Q: The target is a Trm112 family protein from Chloroflexota.

Target sequence: MSIGPNTQRLLEEDLLRCPACVTDPERRQAEQDPGRLALVHDAWLVCQSPGCGRKYPIRNDIPVLLISEGDRYRDVSVENLGKP

Starting nanobody, numbered sequentially along the chain: QVQLVESGGGLVRTGGSLRLSCAASGSSVTINVAKWYRQAPGLQREWIATIFRGRFDRYASSVEGRFTGSRENEETVYLYLNNLEPEDTAVYYCEVVIFENMEFYWGQGTQVTVSS

A: All structures and binding outcomes here are computed predictions, not laboratory measurements.

Q: What does the binder replacement R58->Y do?

A: It comes out level in the prediction, so the starting sequence remains the working design. In CDR2, R58 forms a salt bridge with target D14 but sits near the target's positive R17 and R36. Tyrosine gives up both attraction and repulsion and hydrogen-bonds to target D33, plausibly an even trade.

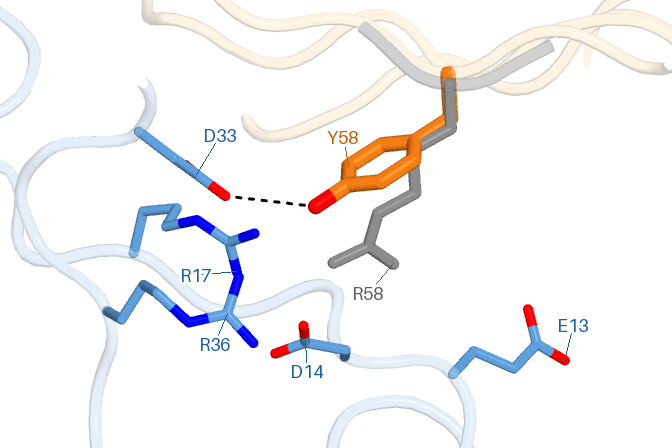
R58->Y near target D14, R17, D33 and R36, with old side chains gray, new ones orange and target residues blue. Here and below, any dashes link polar atoms that lie close in one sampled model; the text goes by what most predictions agree on, which may be fewer bonds.

Q: How about K35->R in CDR1 with M102->Q in CDR3?

A: The pair underperforms in silico and is dropped. K35 pairs with target E13, while M102 lies against target L10 and P63. The variant has no reliable placement, so either the bulkier cation or the polar glutamine could be responsible.

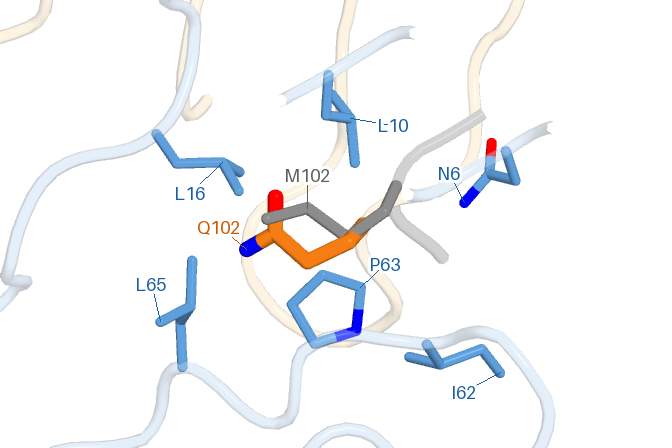
M102->Q beside target N6, L10 and P63.

Q: And R58->V with F104->Y?

A: This falls far behind in the prediction and is discarded, with no trustworthy binding arrangement. Valine cannot keep the salt bridge to target D14, and tyrosine adds a hydroxyl to a CDR3 ring resting on target R9, L10 and L15. Their effects cannot be separated.

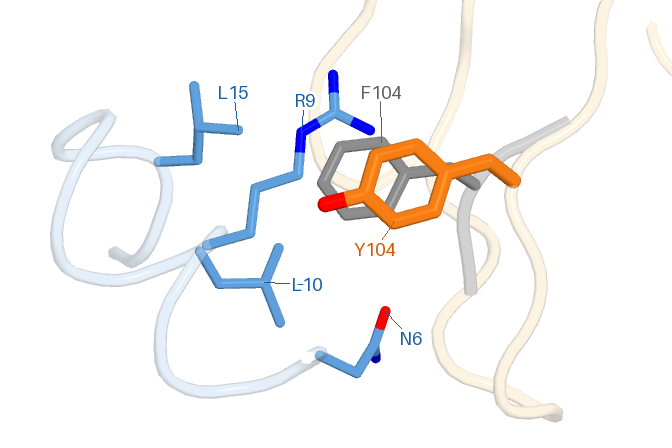
F104->Y laid onto the earlier pose, near target R9, L10 and L15.

Q: What happens with G54->R in CDR2?

A: It outperforms in silico and becomes the working design. Glycine only grazes target V22 and R28, whereas arginine's long side chain lies against V22 and T23, probably covering unused surface. Binder F99 also reaches target L16, and F104 trades target L15 for N6.

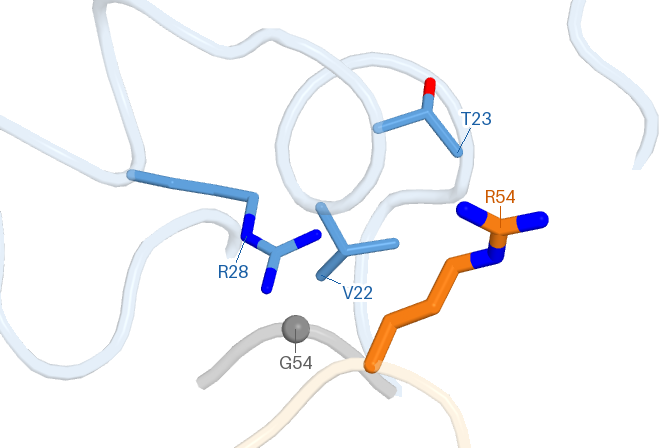
G54->R beside target V22, T23 and R28.

Q: What about R53->L with R54->G?

A: The variant underperforms heavily in silico, so R54 stays. No dependable complex emerges. Restoring glycine removes the side chain that covers target V22 and T23. Binder R53 has no consistent target contact, so the contacts cannot explain any further cost from leucine.

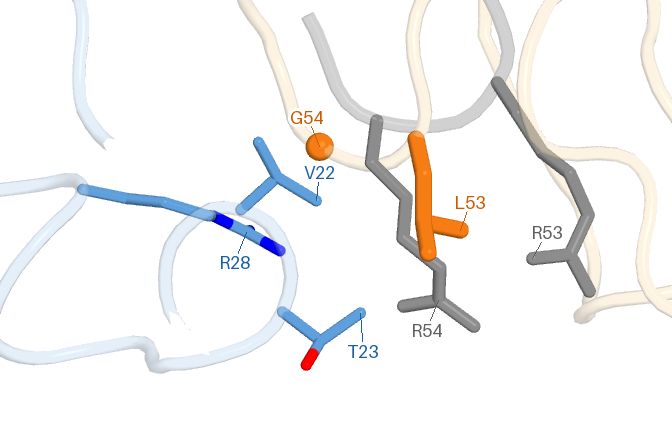
R53->L and R54->G near target V22, T23 and R28.

Q: How does R55->V fare?

A: It comes out behind in the prediction and is not kept. R55 forms a salt bridge with target D33, hydrogen-bonds to the D14 backbone and lies against R17 despite their like charges. Valine rests on target R28 instead, apparently too little compensation.

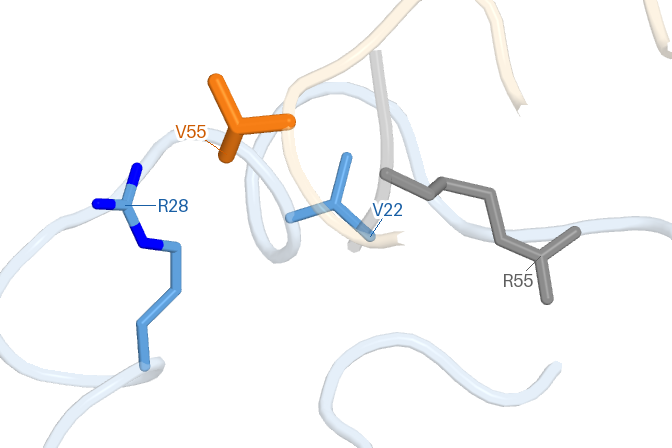
R55->V near target V22 and R28, with the old binder laid onto the new pose.

Q: What does F104->M do?

A: In silico it underperforms by a wide margin and is rejected. F104 sits against target N6, R9 and L10, and with methionine the model finds no convincing fit. Both are hydrophobic, so the ring's flat, rigid shape probably matters.

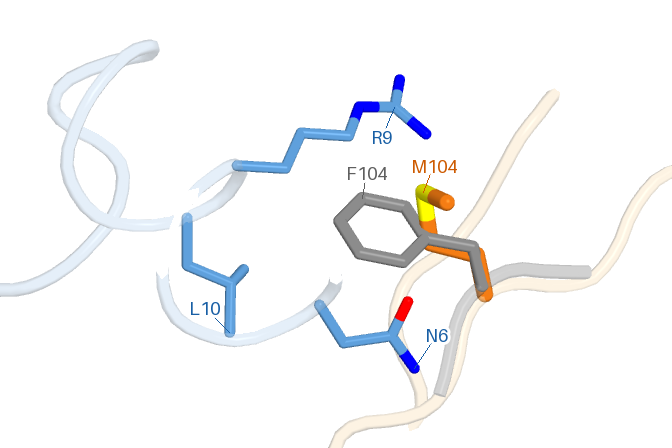
F104->M laid onto the earlier pose, near target N6, R9 and L10.

Q: And V33->S in CDR1?

A: The prediction is essentially unchanged, as is the working design. Valine and serine both just brush target L15, suggesting that this position contributes little. Elsewhere gains and losses seem to balance: binder N32 hydrogen-bonds to the target's L15 backbone, for example, while F99 leaves target L16.

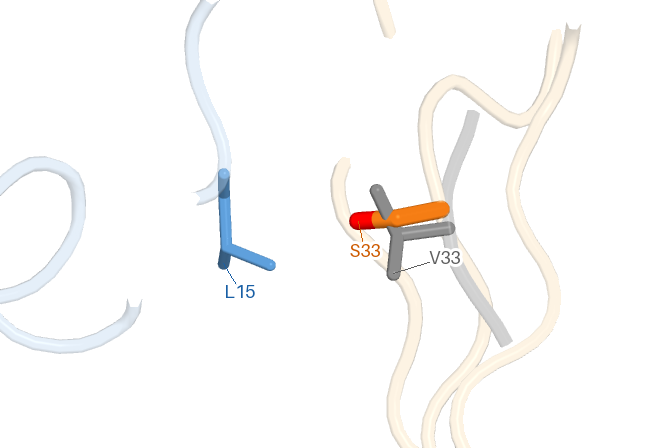
V33->S beside target L15.

Q: What about V33->L with F99->M?

A: Together they come out far behind in the prediction and are dropped. Leucine might crowd target L15, or methionine might poorly replace the CDR3 ring on target L16. Without a credible docked structure, both remain guesses.

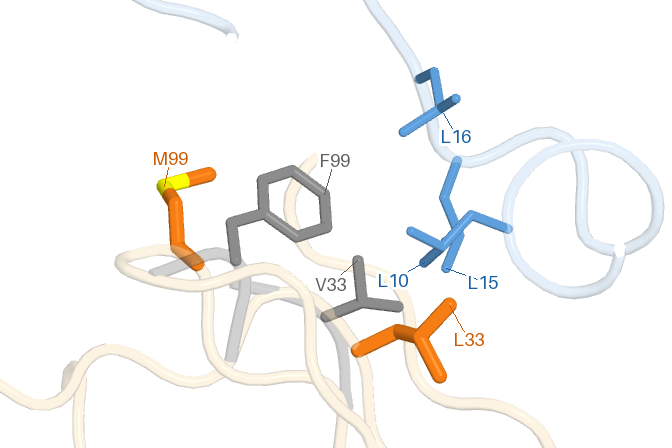
V33->L and F99->M near target L10, L15 and L16.

Q: How do R54->P and F56->Y fare together?

A: They tie with the working design in silico and are not adopted. Proline loses arginine's hold on target V22 and T23, though binder R53 takes over V22. Where F56 only skims target Q32, tyrosine hydrogen-bonds to its backbone and leans on D33, perhaps offsetting the loss.

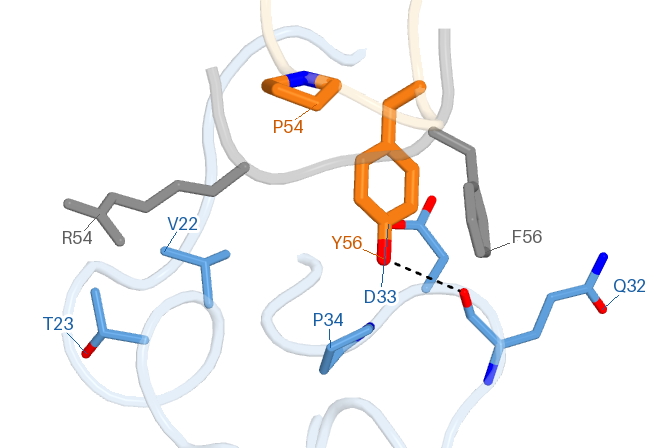
R54->P and F56->Y near target V22, T23, Q32 and D33.

Q: What happens with F52->L in CDR2?

A: The prediction puts it far behind, so F52 stays. Its ring presses on target L15, and the leucine variant has no reliable placement. The smaller, branched side chain probably cannot cover that leucine as well.

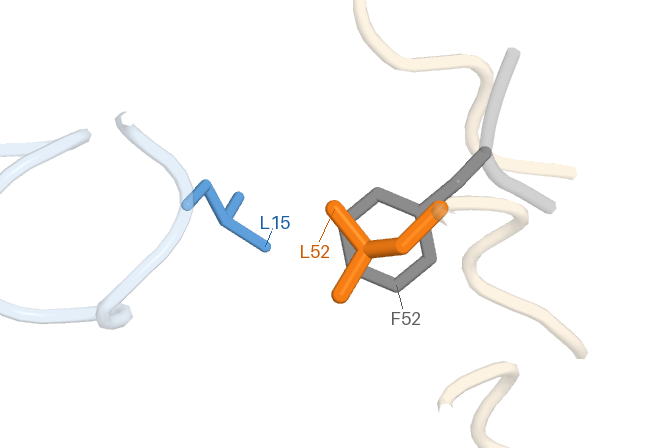
F52->L beside target L15.

Q: And F99->V with F104->N?

A: This pair underperforms badly in silico and is discarded, with its position on the target uncertain. It removes the rings that meet target L16 and target N6, R9 and L10. Lost hydrophobic coverage is a likely cause, though neither replacement is isolated.

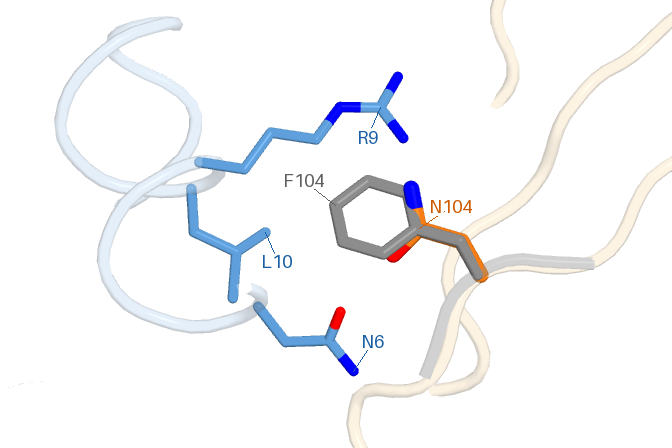
F104->N laid onto the earlier pose, near target N6, R9 and L10.

Q: What about R54->W with R55->G?

A: The pair comes out far ahead in the prediction and becomes the working design. Like arginine, W54 covers target V22, but it trades T23 for R17, and its backbone hydrogen-bonds to target R28. G55 gives up R55's contacts, including the salt bridge to D33, while binder F56 gains target P34. An aromatic ring suits both valine and arginine, and glycine may make room and ease repulsion from R17, but the credit cannot be divided.

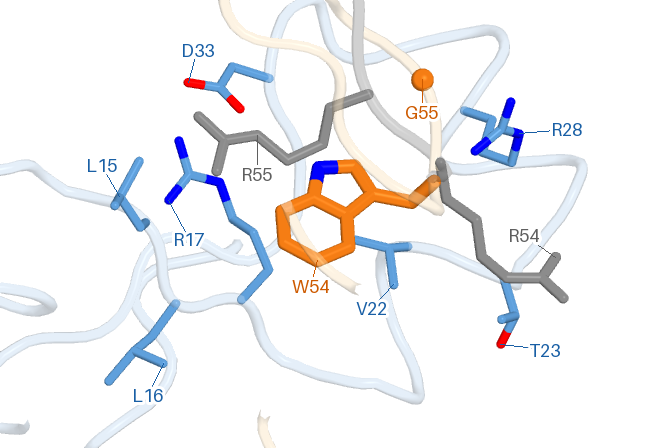
R54->W and R55->G near target R17, V22, R28 and D33.

Q: How about M102->A with E103->R in CDR3?

A: This outperforms in silico, and both replacements join the working design. M102 touches target L10, L16 and P63 and makes a backbone hydrogen bond to N6. Alanine rests on target I62 instead, and binder F104 regains target L15. Position 103 hardly reaches target N6 with either charge. The loop may settle better, but the contacts do not clearly explain the gain.

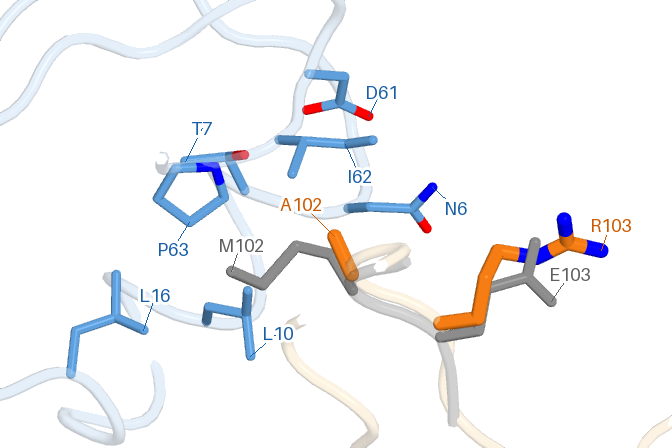
M102->A and E103->R near target N6, L10, I62 and P63.

Q: What do V97->A and A102->K do?

A: They land far behind in the prediction and are not kept. K102 retains target I62 and adds a salt bridge to D61 and hydrogen bonds to D61 and N6. However, A97 loses valine's light touch on target L15, and binder F99 leaves target L65. Weaker hydrophobic packing may outweigh the new polar contacts.

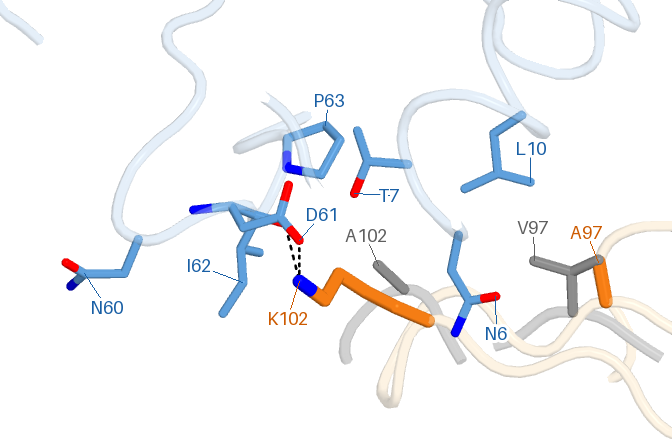
V97->A and A102->K near target N6, L10, D61 and I62.

Q: And W54->F with A102->M?

A: The variant underperforms in silico, leaving the working design as it is. F54 keeps target V22 and the backbone bond to R28 but swaps R17 for T23. M102 adds target N6, L10 and P63 to I62, while binder F104 loses target L15. Either the smaller ring or the bulkier loop residue could account for the decline.

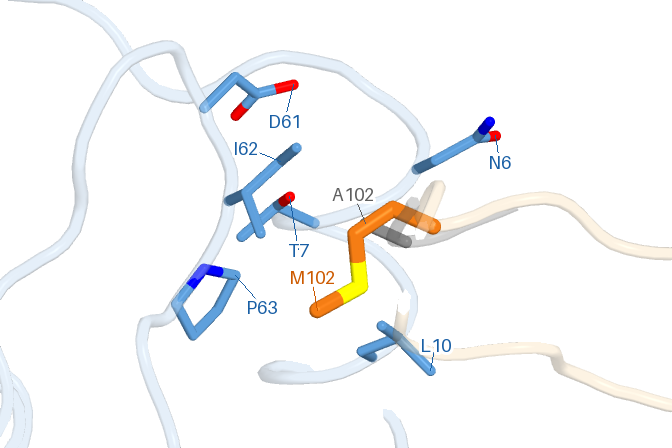
A102->M beside target N6, L10, I62 and P63.

Q: What about E95->D with F104->Q in CDR3?

A: They come out far behind in the prediction and are dropped. D95 keeps the salt bridge to target R9 but lies near the target's negative E13. Q104 hydrogen-bonds to R9 and E13 and still touches L10, yet loses target L15, as does binder F52. Charge repulsion and lost aromatic packing may both contribute.

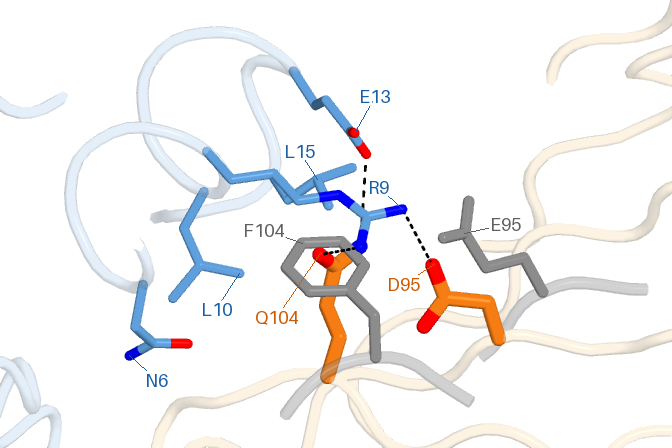
E95->D and F104->Q near target R9, L10, E13 and L15.

Q: Which design is best overall?

A: The one carrying G54->W, R55->G, M102->A and E103->R relative to the start. It far outperforms the starting nanobody in silico, with a confidently predicted interface.

Final sequence: QVQLVESGGGLVRTGGSLRLSCAASGSSVTINVAKWYRQAPGLQREWIATIFRWGFDRYASSVEGRFTGSRENEETVYLYLNNLEPEDTAVYYCEVVIFENARFYWGQGTQVTVSS

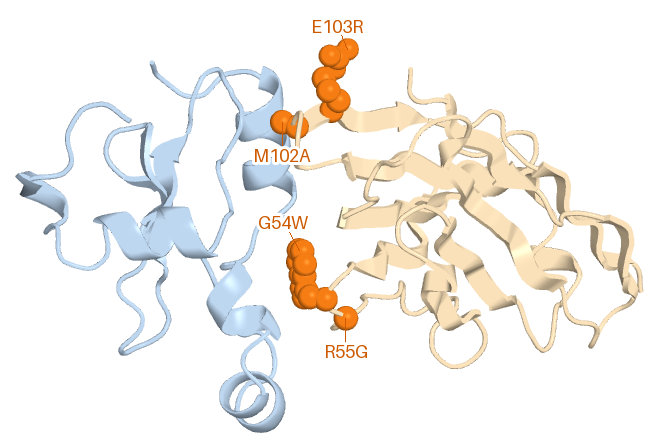
The final complex, with the target pale blue, the binder pale orange and side chains that differ from the start as orange spheres.

Q: What does this target want from a binder?

A: The predictions favor aromatic coverage of its hydrophobic surface. Binder F52 sits on target L15, and F104 on R9, L10 and L15; a nonaromatic replacement at either position alone is very costly. F99 on target L16 and L65 also seems worth keeping, though it is only changed in pairs.

In CDR2, they favor tryptophan at 54 against target R17 and V22, together with glycine at 55, while F56 covers target R28, Q32 and P34. In CDR3, they favor a small alanine at 102 against target I62, in combination with R103.

The best design also keeps salt bridges from binder K35 to target E13, E95 to R9, and R58 to D14, although tyrosine at 58 and serine at 33 are each tolerated in earlier designs. The main thing to avoid is giving up hydrophobic packing around target L10, L15 and L16, a loss that extra polar contacts do not reliably repay in these predictions.